The target was nitrogen regulatory protein P-II from Alphaproteobacteria.

Target sequence: MIPDLHDKLRLELIIESPALRRAEDILSEANVHGWTVLPAISGFDGRRRWSRGTDISTATDMVVLICVGDENILLPLLSKLHTLLKRHIGVLDIMKVQVLRDAEF

Starting nanobody, numbered sequentially along the chain: QVQLVETGGGLVQAGGSLRLSCVASGGSIGDYFVGWFRQAPGKERDFVAGILVKNGDTYYQDSVKGRFTISRDNAKNTVYLQMNSLKPEDTAVYYCKAFRLQTSLGGKADDVWGRGTLVTVSS

The predicted pose of the binder on its target:
């Protein structure tokens, strides 16, 4: 028997580390229950490779913020999170996902 | 630069239907998230419905699920909002917004709002 699956929205924000606090504040103010932040080690922007240890001061380090939650909570936040991309390099992605535990999101 | 124009607003009785159009010009919206927002007097703009134009995935606020349908016509560079079973509380200025969820590194995200179209639902 397949366990009950619950539909959620997965939000991924890849952004410069100076913007991370503001992204987290946006989530916290909306009572988002949790998220995870990962450091980015390296990448390619279509022209140049970049790497945390060779190209960048601390101000240009990239991080990945990952959040899974209810669409009704996260969809209204897209415009606010997108505003960070007007002033910072980054990517905001969304996708529909299924999770096994509804109440922890 | 992409520009958006909303059409299709008007006065309608409760229980009626309207179809809003968000017509884009000056560039393709194929890589954009396009959302409909509404603003009643004295209130903030509320998200209503959205679509990832590239893959067609749709998103709705609970208050409009089952009544409103967002869709796209890529050949016409247009996003539609079909509004059925309209209620007086749906009365608002409806805006479409296109925003790019992804930017290239070294670039900045852009967004654009339409001018808005008034929807009035009488009881």
């Amino acid at each position: 028997m397949i366990p009950d699956l619950h539909d959620k929205l997965r939000l991924e924000l890849i952004i410069e580390s100076p913007a991370l606090r503001r992204a987290e504040d946006i989530l916290s103010e909306a009572n988002v229950h949790g998220w995870t932040v990962l450091p980015a080690i390296s990448g390619f922007d279509g022209r140049r490779r970049w790497s945390r240890g060779t190209d960048i001061s601390t101000a240009t380090d990239m991080v990945v913020l990952i959040c899974v939650g209810d669409e009704n909570i996260l969809l209204p936040l897209l415009s606010k999170l997108h505003t960070l991309l007007k002033r910072h390099i980054g990517v905001l992605d969304i996708m529909k996902v299924q999770v096994l535990r509804d109440a922890e999101f | 630069q992409v520009q958006l124009v909303e059409t299709g607003g008007g006065l309608v009785q409760a229980g009626g239907s309207l179809r809003l159009s968000c017509v884009a010009s000056g560039g393709s919206i194929g890589d954009y998230f396009v959302g409909w927002f509404r603003q009643a007097p004295g209130k903030e703009r509320d998200f209503v419905a959205g679509i990832l134009v590239k893959n067609g995935d749709t998103y709705y606020q609970d208050s409009v699920k089952g009544r409103f349908t967002i869709s796209r016509d890529n050949a016409k560079n247009t996003v539609y909002l079909q509004m059925n079973s309209l209620k007086p509380e749906d009365t608002a200025v409806y805006y479409c917004k296109a925003f790019r969820l992804q930017t290239s590194l070294g670039g900045k995200a852009d967004d654009v709002w339409g001018r808005g179209t008034l929807v009035t639902v009488s009881s």

All structures and binding outcomes described here were predicted by computation, and none was measured.

Round 1 made three changes to the binder, F33H, L105T and A109G, and came out behind in the prediction. No reliable complex emerged. Binder F33, in CDR1, had rested against target L78 and I94, while in CDR3, L105 had met target D45, W50 and I89, and A109 target H82 and L85. Each change reduced nonpolar surface, a plausible shared cause. The starting design remained the parent sequence.

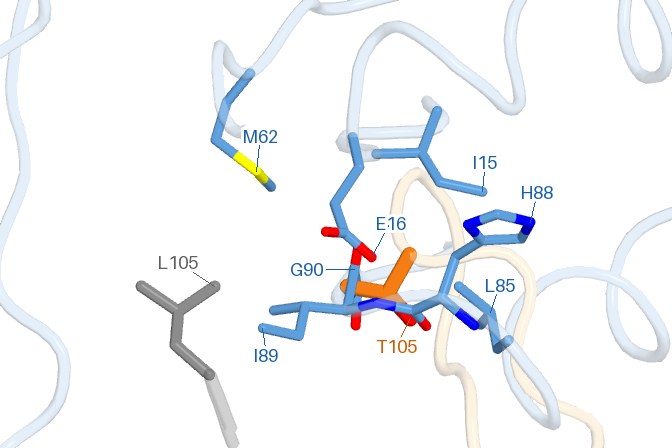
L105T overlaid on the earlier pose near target L85, H88 and I89, with the old side chain gray, the new one orange and target residues blue. Each close-up shows one of several predicted models, with close polar atoms joined by dashes; a bond that most other predictions lack is treated as absent in the text.

Round 2, R100T with T103S, gave a better predicted binder, and both changes were carried forward. Binder T100 kept the backbone hydrogen bond that R100 had made to target H82 and added one through its hydroxyl. S103 lost threonine's hydrogen bond to the backbone of target G90. The gain at H82 may have outweighed that loss, though neither change was tried alone.

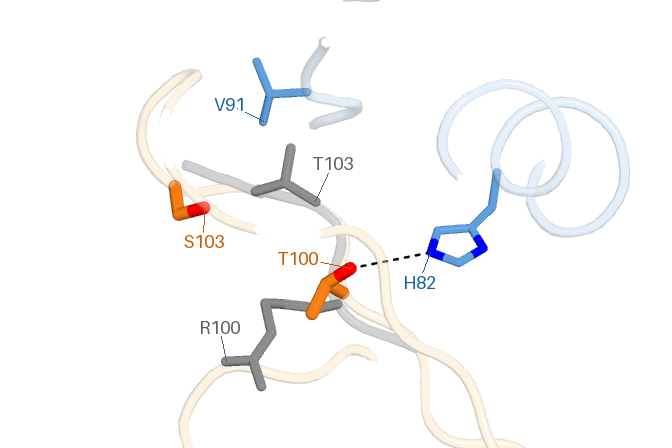
R100T and T103S near target H82 and V91, with the old binder overlaid on the new pose.

With F99Y, D110W and D111E, round 3 fell far behind the parent sequence in the prediction and was dropped. The variant could not be placed with confidence. All three original binder residues had engaged target H82, with F99 also touching target L78 and D111 forming a salt bridge to target K86. Enlarging all three may have crowded this helix.

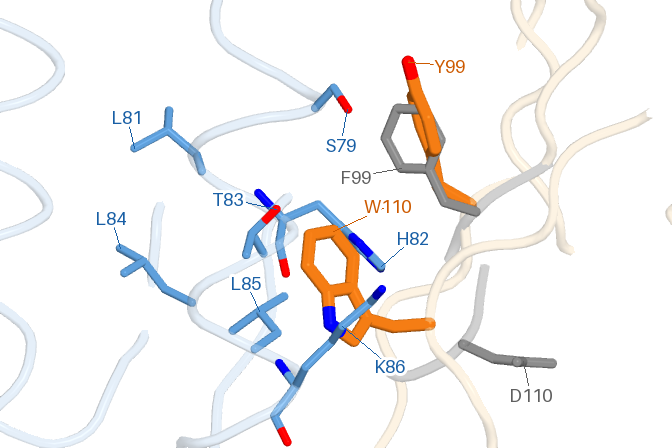
F99Y and D110W overlaid on the earlier pose near target S79, H82 and K86.

Round 4 paired L101Y with L105I and produced a much poorer predicted binder, which was set aside. Binder L101 had lain against target L92, their backbones hydrogen-bonded, and L105 had contacted target D45. A bulky tyrosine might have disrupted that pairing with the target strand, but there was no dependable structure to check.

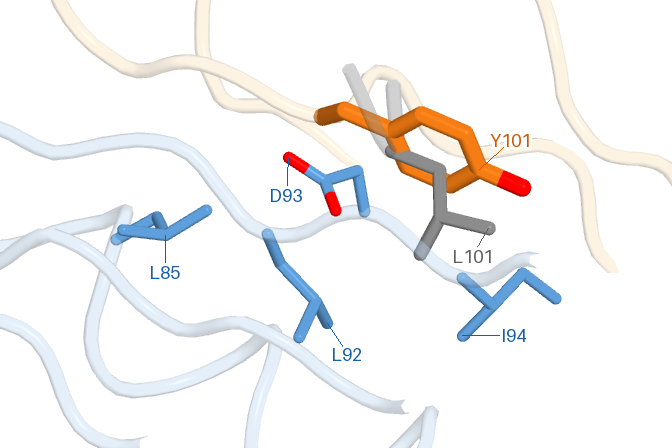
L101Y beside target L85, L92, D93 and I94.

T100N and L105R, in round 5, came out far behind in the prediction and were not kept. The binding arrangement was uncertain. The changes removed the binder hydroxyl that bonded to target H82 and put a long, charged side chain where leucine had touched target D45. Any attraction between arginine and that aspartate was apparently too little to rescue the pair.

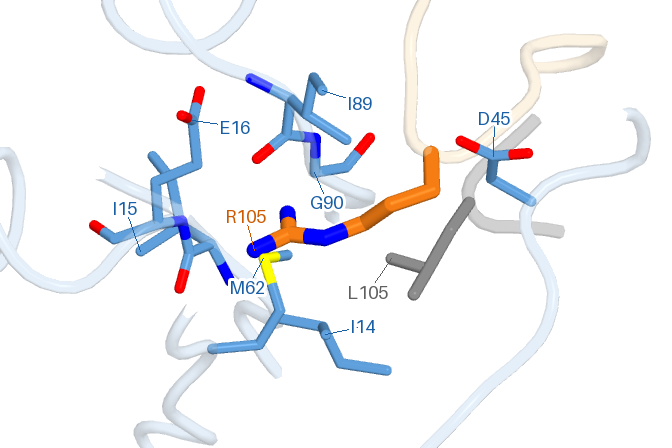
L105R overlaid on the earlier pose near target E16, D45, M62 and I89.

Round 6 tried L52K alone, and it came out ahead in the prediction. Binder L52, in CDR2, had no persistent target contact in the parent sequence. Lysine formed a salt bridge with target D93 and a hydrogen bond to the backbone of target I94. Its long, flexible chain and charged tip seemed well suited to these polar groups on the target strand. K52 joined the parent sequence.

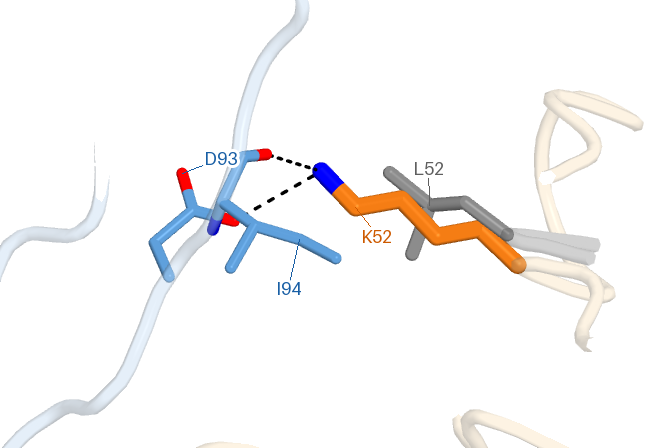
L52K beside target D93 and I94.

In round 7, S104K finished about level with the parent sequence in the prediction and was not adopted. Binder S104 had only grazed target I89, and lysine found no lasting partner. Elsewhere, binder F99 lost contact with target L78, and binder D110 lost its backbone hydrogen bond to target H82, at no evident cost.

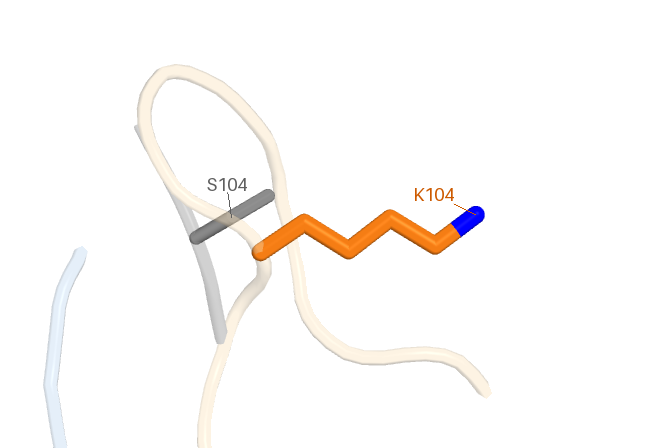
S104K, with no target residue near enough to be drawn.

Q102S and P105 in place of leucine (L105P) made round 8 a better predicted binder, and both were retained. Binder S102 sat against target V91, as glutamine had. Position 105 exchanged a faint contact with target D45 for one with target I89, and binder F37 lost its contact with target S79. These contacts did not explain the gain, although proline may have helped by restricting the CDR3 loop.

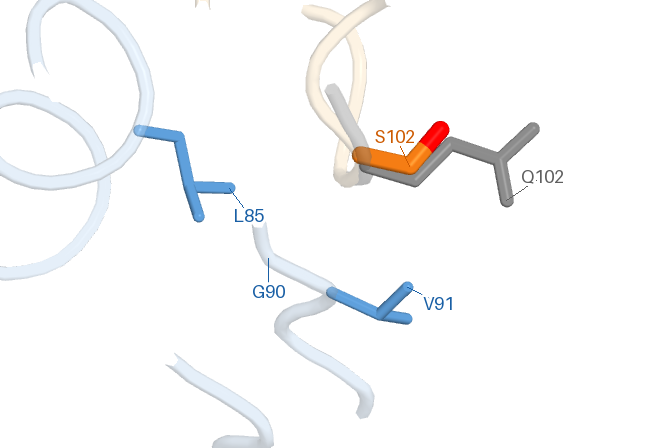
Q102S near target L85, G90 and V91.

Round 9 combined Y59F, F99M and K108Y and came out ahead in the prediction, becoming the parent sequence. Without its hydroxyl, binder residue 59 gave up a hydrogen bond to the backbone of target I94, but the ring stayed against target L9, L75, I94 and K96 and also reached M95. Binder M99 preserved the contacts with target L78 and H82. Where K108 had held no steady contact, Y108 lay along target K86, R87, H88 and I89, and binder P105 gained target R47. Replacing a positive charge with an aromatic ring beside this basic stretch was a plausible benefit, but the credit could not be divided.

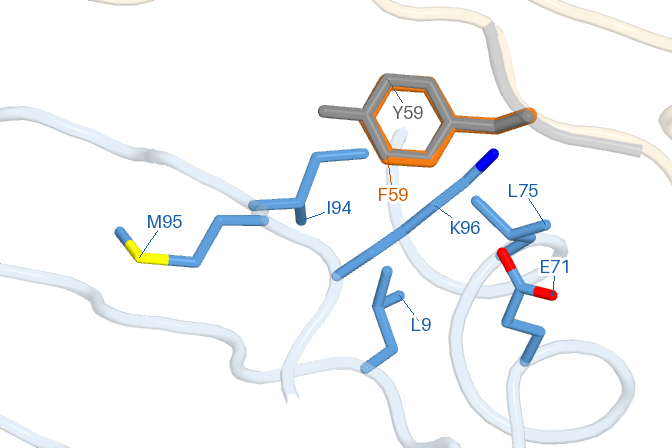
Y59F among target L9, L75, I94, M95 and K96.

Round 10 introduced T58A, S104K and G107K, yielding a better predicted binder, and all three were carried forward. Binder A58 kept the hydrogen bond to target K96, which used the binder's backbone and so did not need threonine. K104 brushed target D45 and I89, while position 107 remained without a stable partner. Binder S103 lost a side-chain hydrogen bond to target G90, P105 left target R47, and D111 lost its close packing with target K86 while keeping the salt bridge. The contacts offered no clear reason for the improvement.

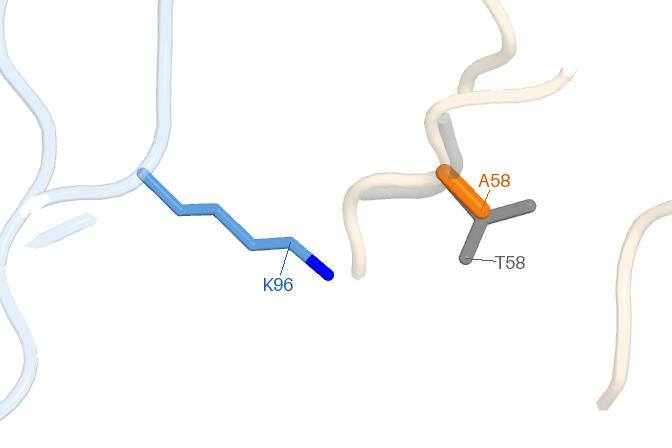
T58A beside target K96.

K104R and D111R put round 11 far behind in the prediction, leaving the parent sequence unchanged. No trustworthy complex was obtained. Binder K104 had made only glancing contacts, whereas D111 had rested on target H82 and paired with target K86. Reversing its charge beside that lysine was the likelier problem, though it was not tested separately.

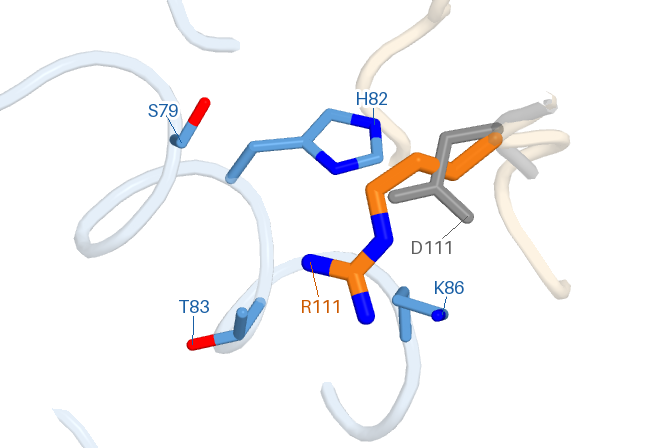
D111R overlaid on the earlier pose near target H82, T83 and K86.

Round 12, carrying L101I, S103P and P105Q, was a much poorer predicted binder and was discarded. Its position on the target was unresolved. In the parent sequence, binder S103 by now touched target L85 and I89, hydrogen-bonded to the backbones of target L85 and H88, and paired its own backbone with that of target G90. Proline has neither a hydroxyl nor a backbone NH, so it probably could not sustain this network. The other changes may also have disturbed binder residue 101 against target L92, and residue 105 against target D45 and I89.

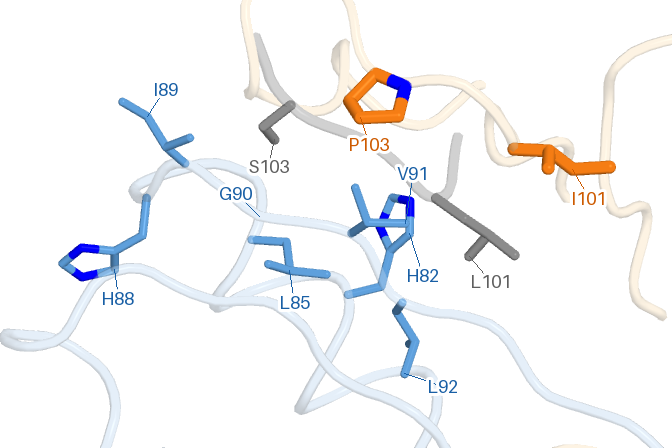
S103P and L101I near target L85, H88, I89, G90 and L92.

In round 13, F59L and S102D came out behind in the prediction, and neither was kept. Binder L59 still met target L9, L75, I94 and K96 but no longer reached M95. D102 retained serine's faint contacts with target G90 and V91, lost the one with L85, and brought a charge with no salt bridge. Binder M99 also left target L78, and D110 lost its bond to target H82. Similar losses had been tolerated in round 7, which suggested that the smaller side chain or the new charge mattered more.

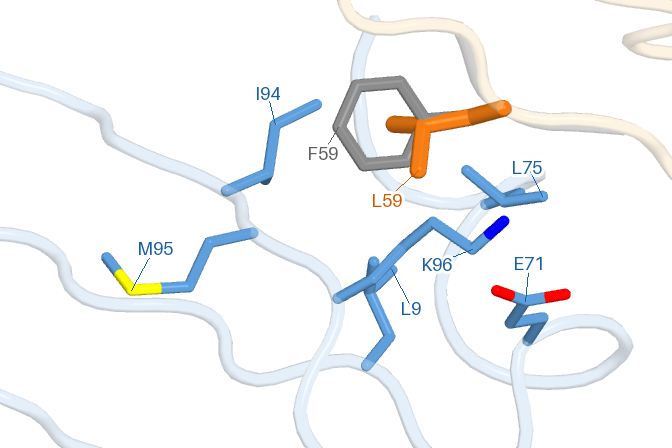
F59L among target L9, L75, I94, M95 and K96.

Round 14 tested F59M with K104L and gave a far poorer predicted binder, so the parent sequence stood. Binder M59 held only target L75 and I94, losing L9, M95 and K96, while L104 settled against target D45. The contacts of binder M99 with target L78 and binder D110 with target H82 again disappeared. Flexible methionine probably covered this broad patch less well than a flat ring, although K104L may have contributed.

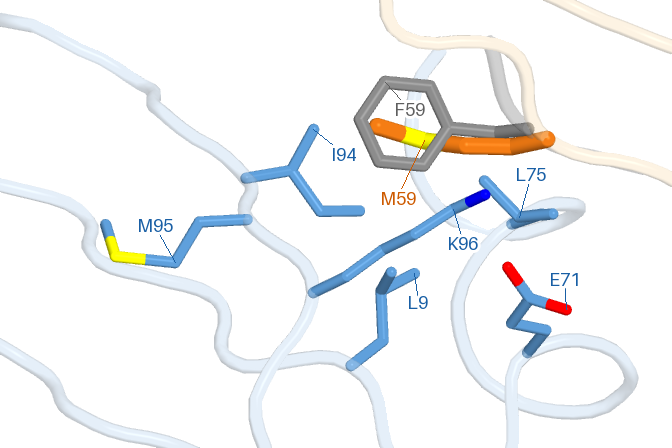
F59M among target L9, L75, I94, M95 and K96.

The prediction placed round 15, L101I with D111G, far behind, and it was dropped. The variant had no convincing bound structure. Glycine removed the binder's salt bridge to target K86 and its side-chain contact with target H82. Isoleucine, branched close to the backbone, may have strained the pairing with target L92. Either change could have been responsible.

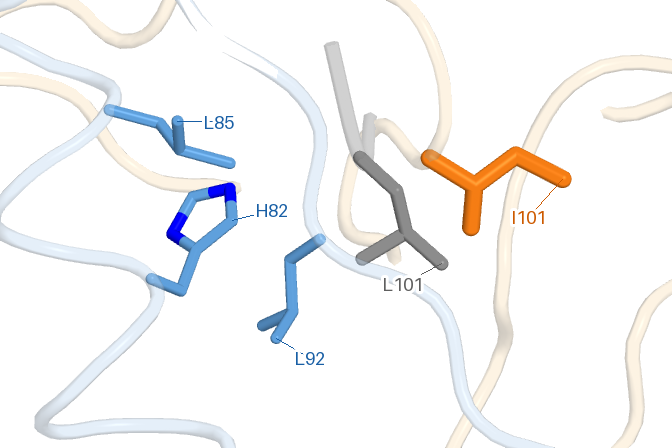
L101I overlaid on the earlier pose near target H82, L85 and L92.

T100S, in round 16, came out neither clearly ahead nor behind in the prediction and was not adopted. Both binder residues made the same backbone hydrogen bond to target H82, although binder M99 lost contact with target L78. Threonine's methyl group appeared to matter little.

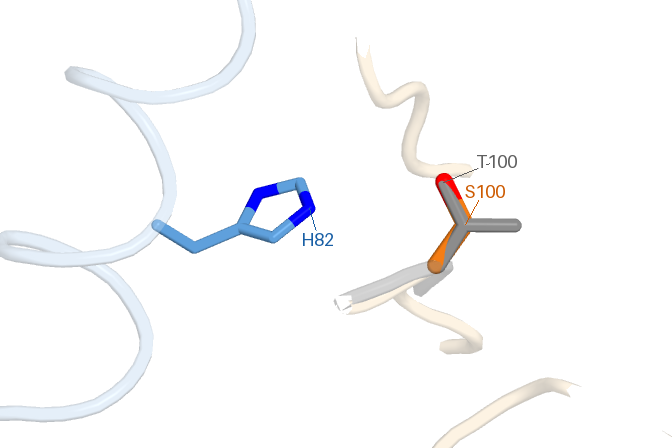
T100S beside target H82.

The best design was the parent sequence established in round 10, a far better predicted binder than the start, with a confidently modelled interface. It carried L52K, T58A, Y59F, F99M, R100T, Q102S, T103S, S104K, L105P, G107K and K108Y.

Final sequence: QVQLVETGGGLVQAGGSLRLSCVASGGSIGDYFVGWFRQAPGKERDFVAGIKVKNGDAFYQDSVKGRFTISRDNAKNTVYLQMNSLKPEDTAVYYCKAMTLSSKPGKYADDVWGRGTLVTVSS

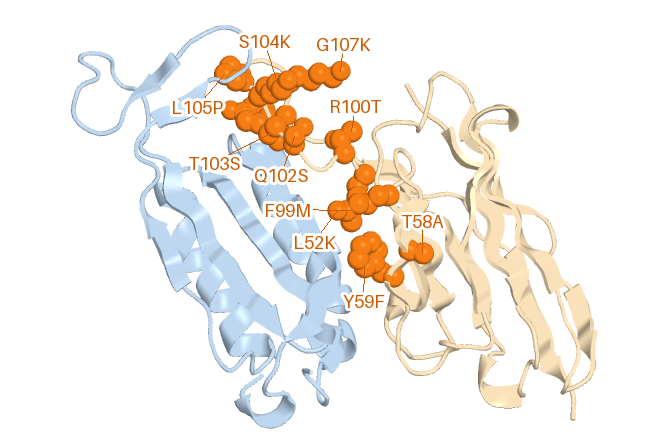
The whole final complex, with the target pale blue, the binder pale orange and side chains that differ from the start as orange spheres.

Overall, the predictions favored a binder that covered the target's nonpolar patch and met the charges around it. In CDR2, that meant lysine at 52 facing target D93, the only gain isolated to a single change, and an aromatic ring at 59 over target L9, L75 and I94. Binder F33 and F47 completed the nonpolar cover at target L78, I94 and L75. In CDR3, the favored design had leucine at 101 paired with target L92, a small hydroxyl side chain at 103 near target L85 to G90, tyrosine at 108 along target K86 to I89, alanine at 109 against target L85, and aspartate at 111 opposite target K86. Binder positions 58 and 100, which bonded through their backbones, accepted smaller side chains, and 99 accepted phenylalanine or methionine.

The predictions disfavored variants that removed the ring at binder position 59, replaced L101 or D111, put proline at 103, or added bulk around target H82. Each of those changes came with others, so these cautions applied most firmly to the combinations tried.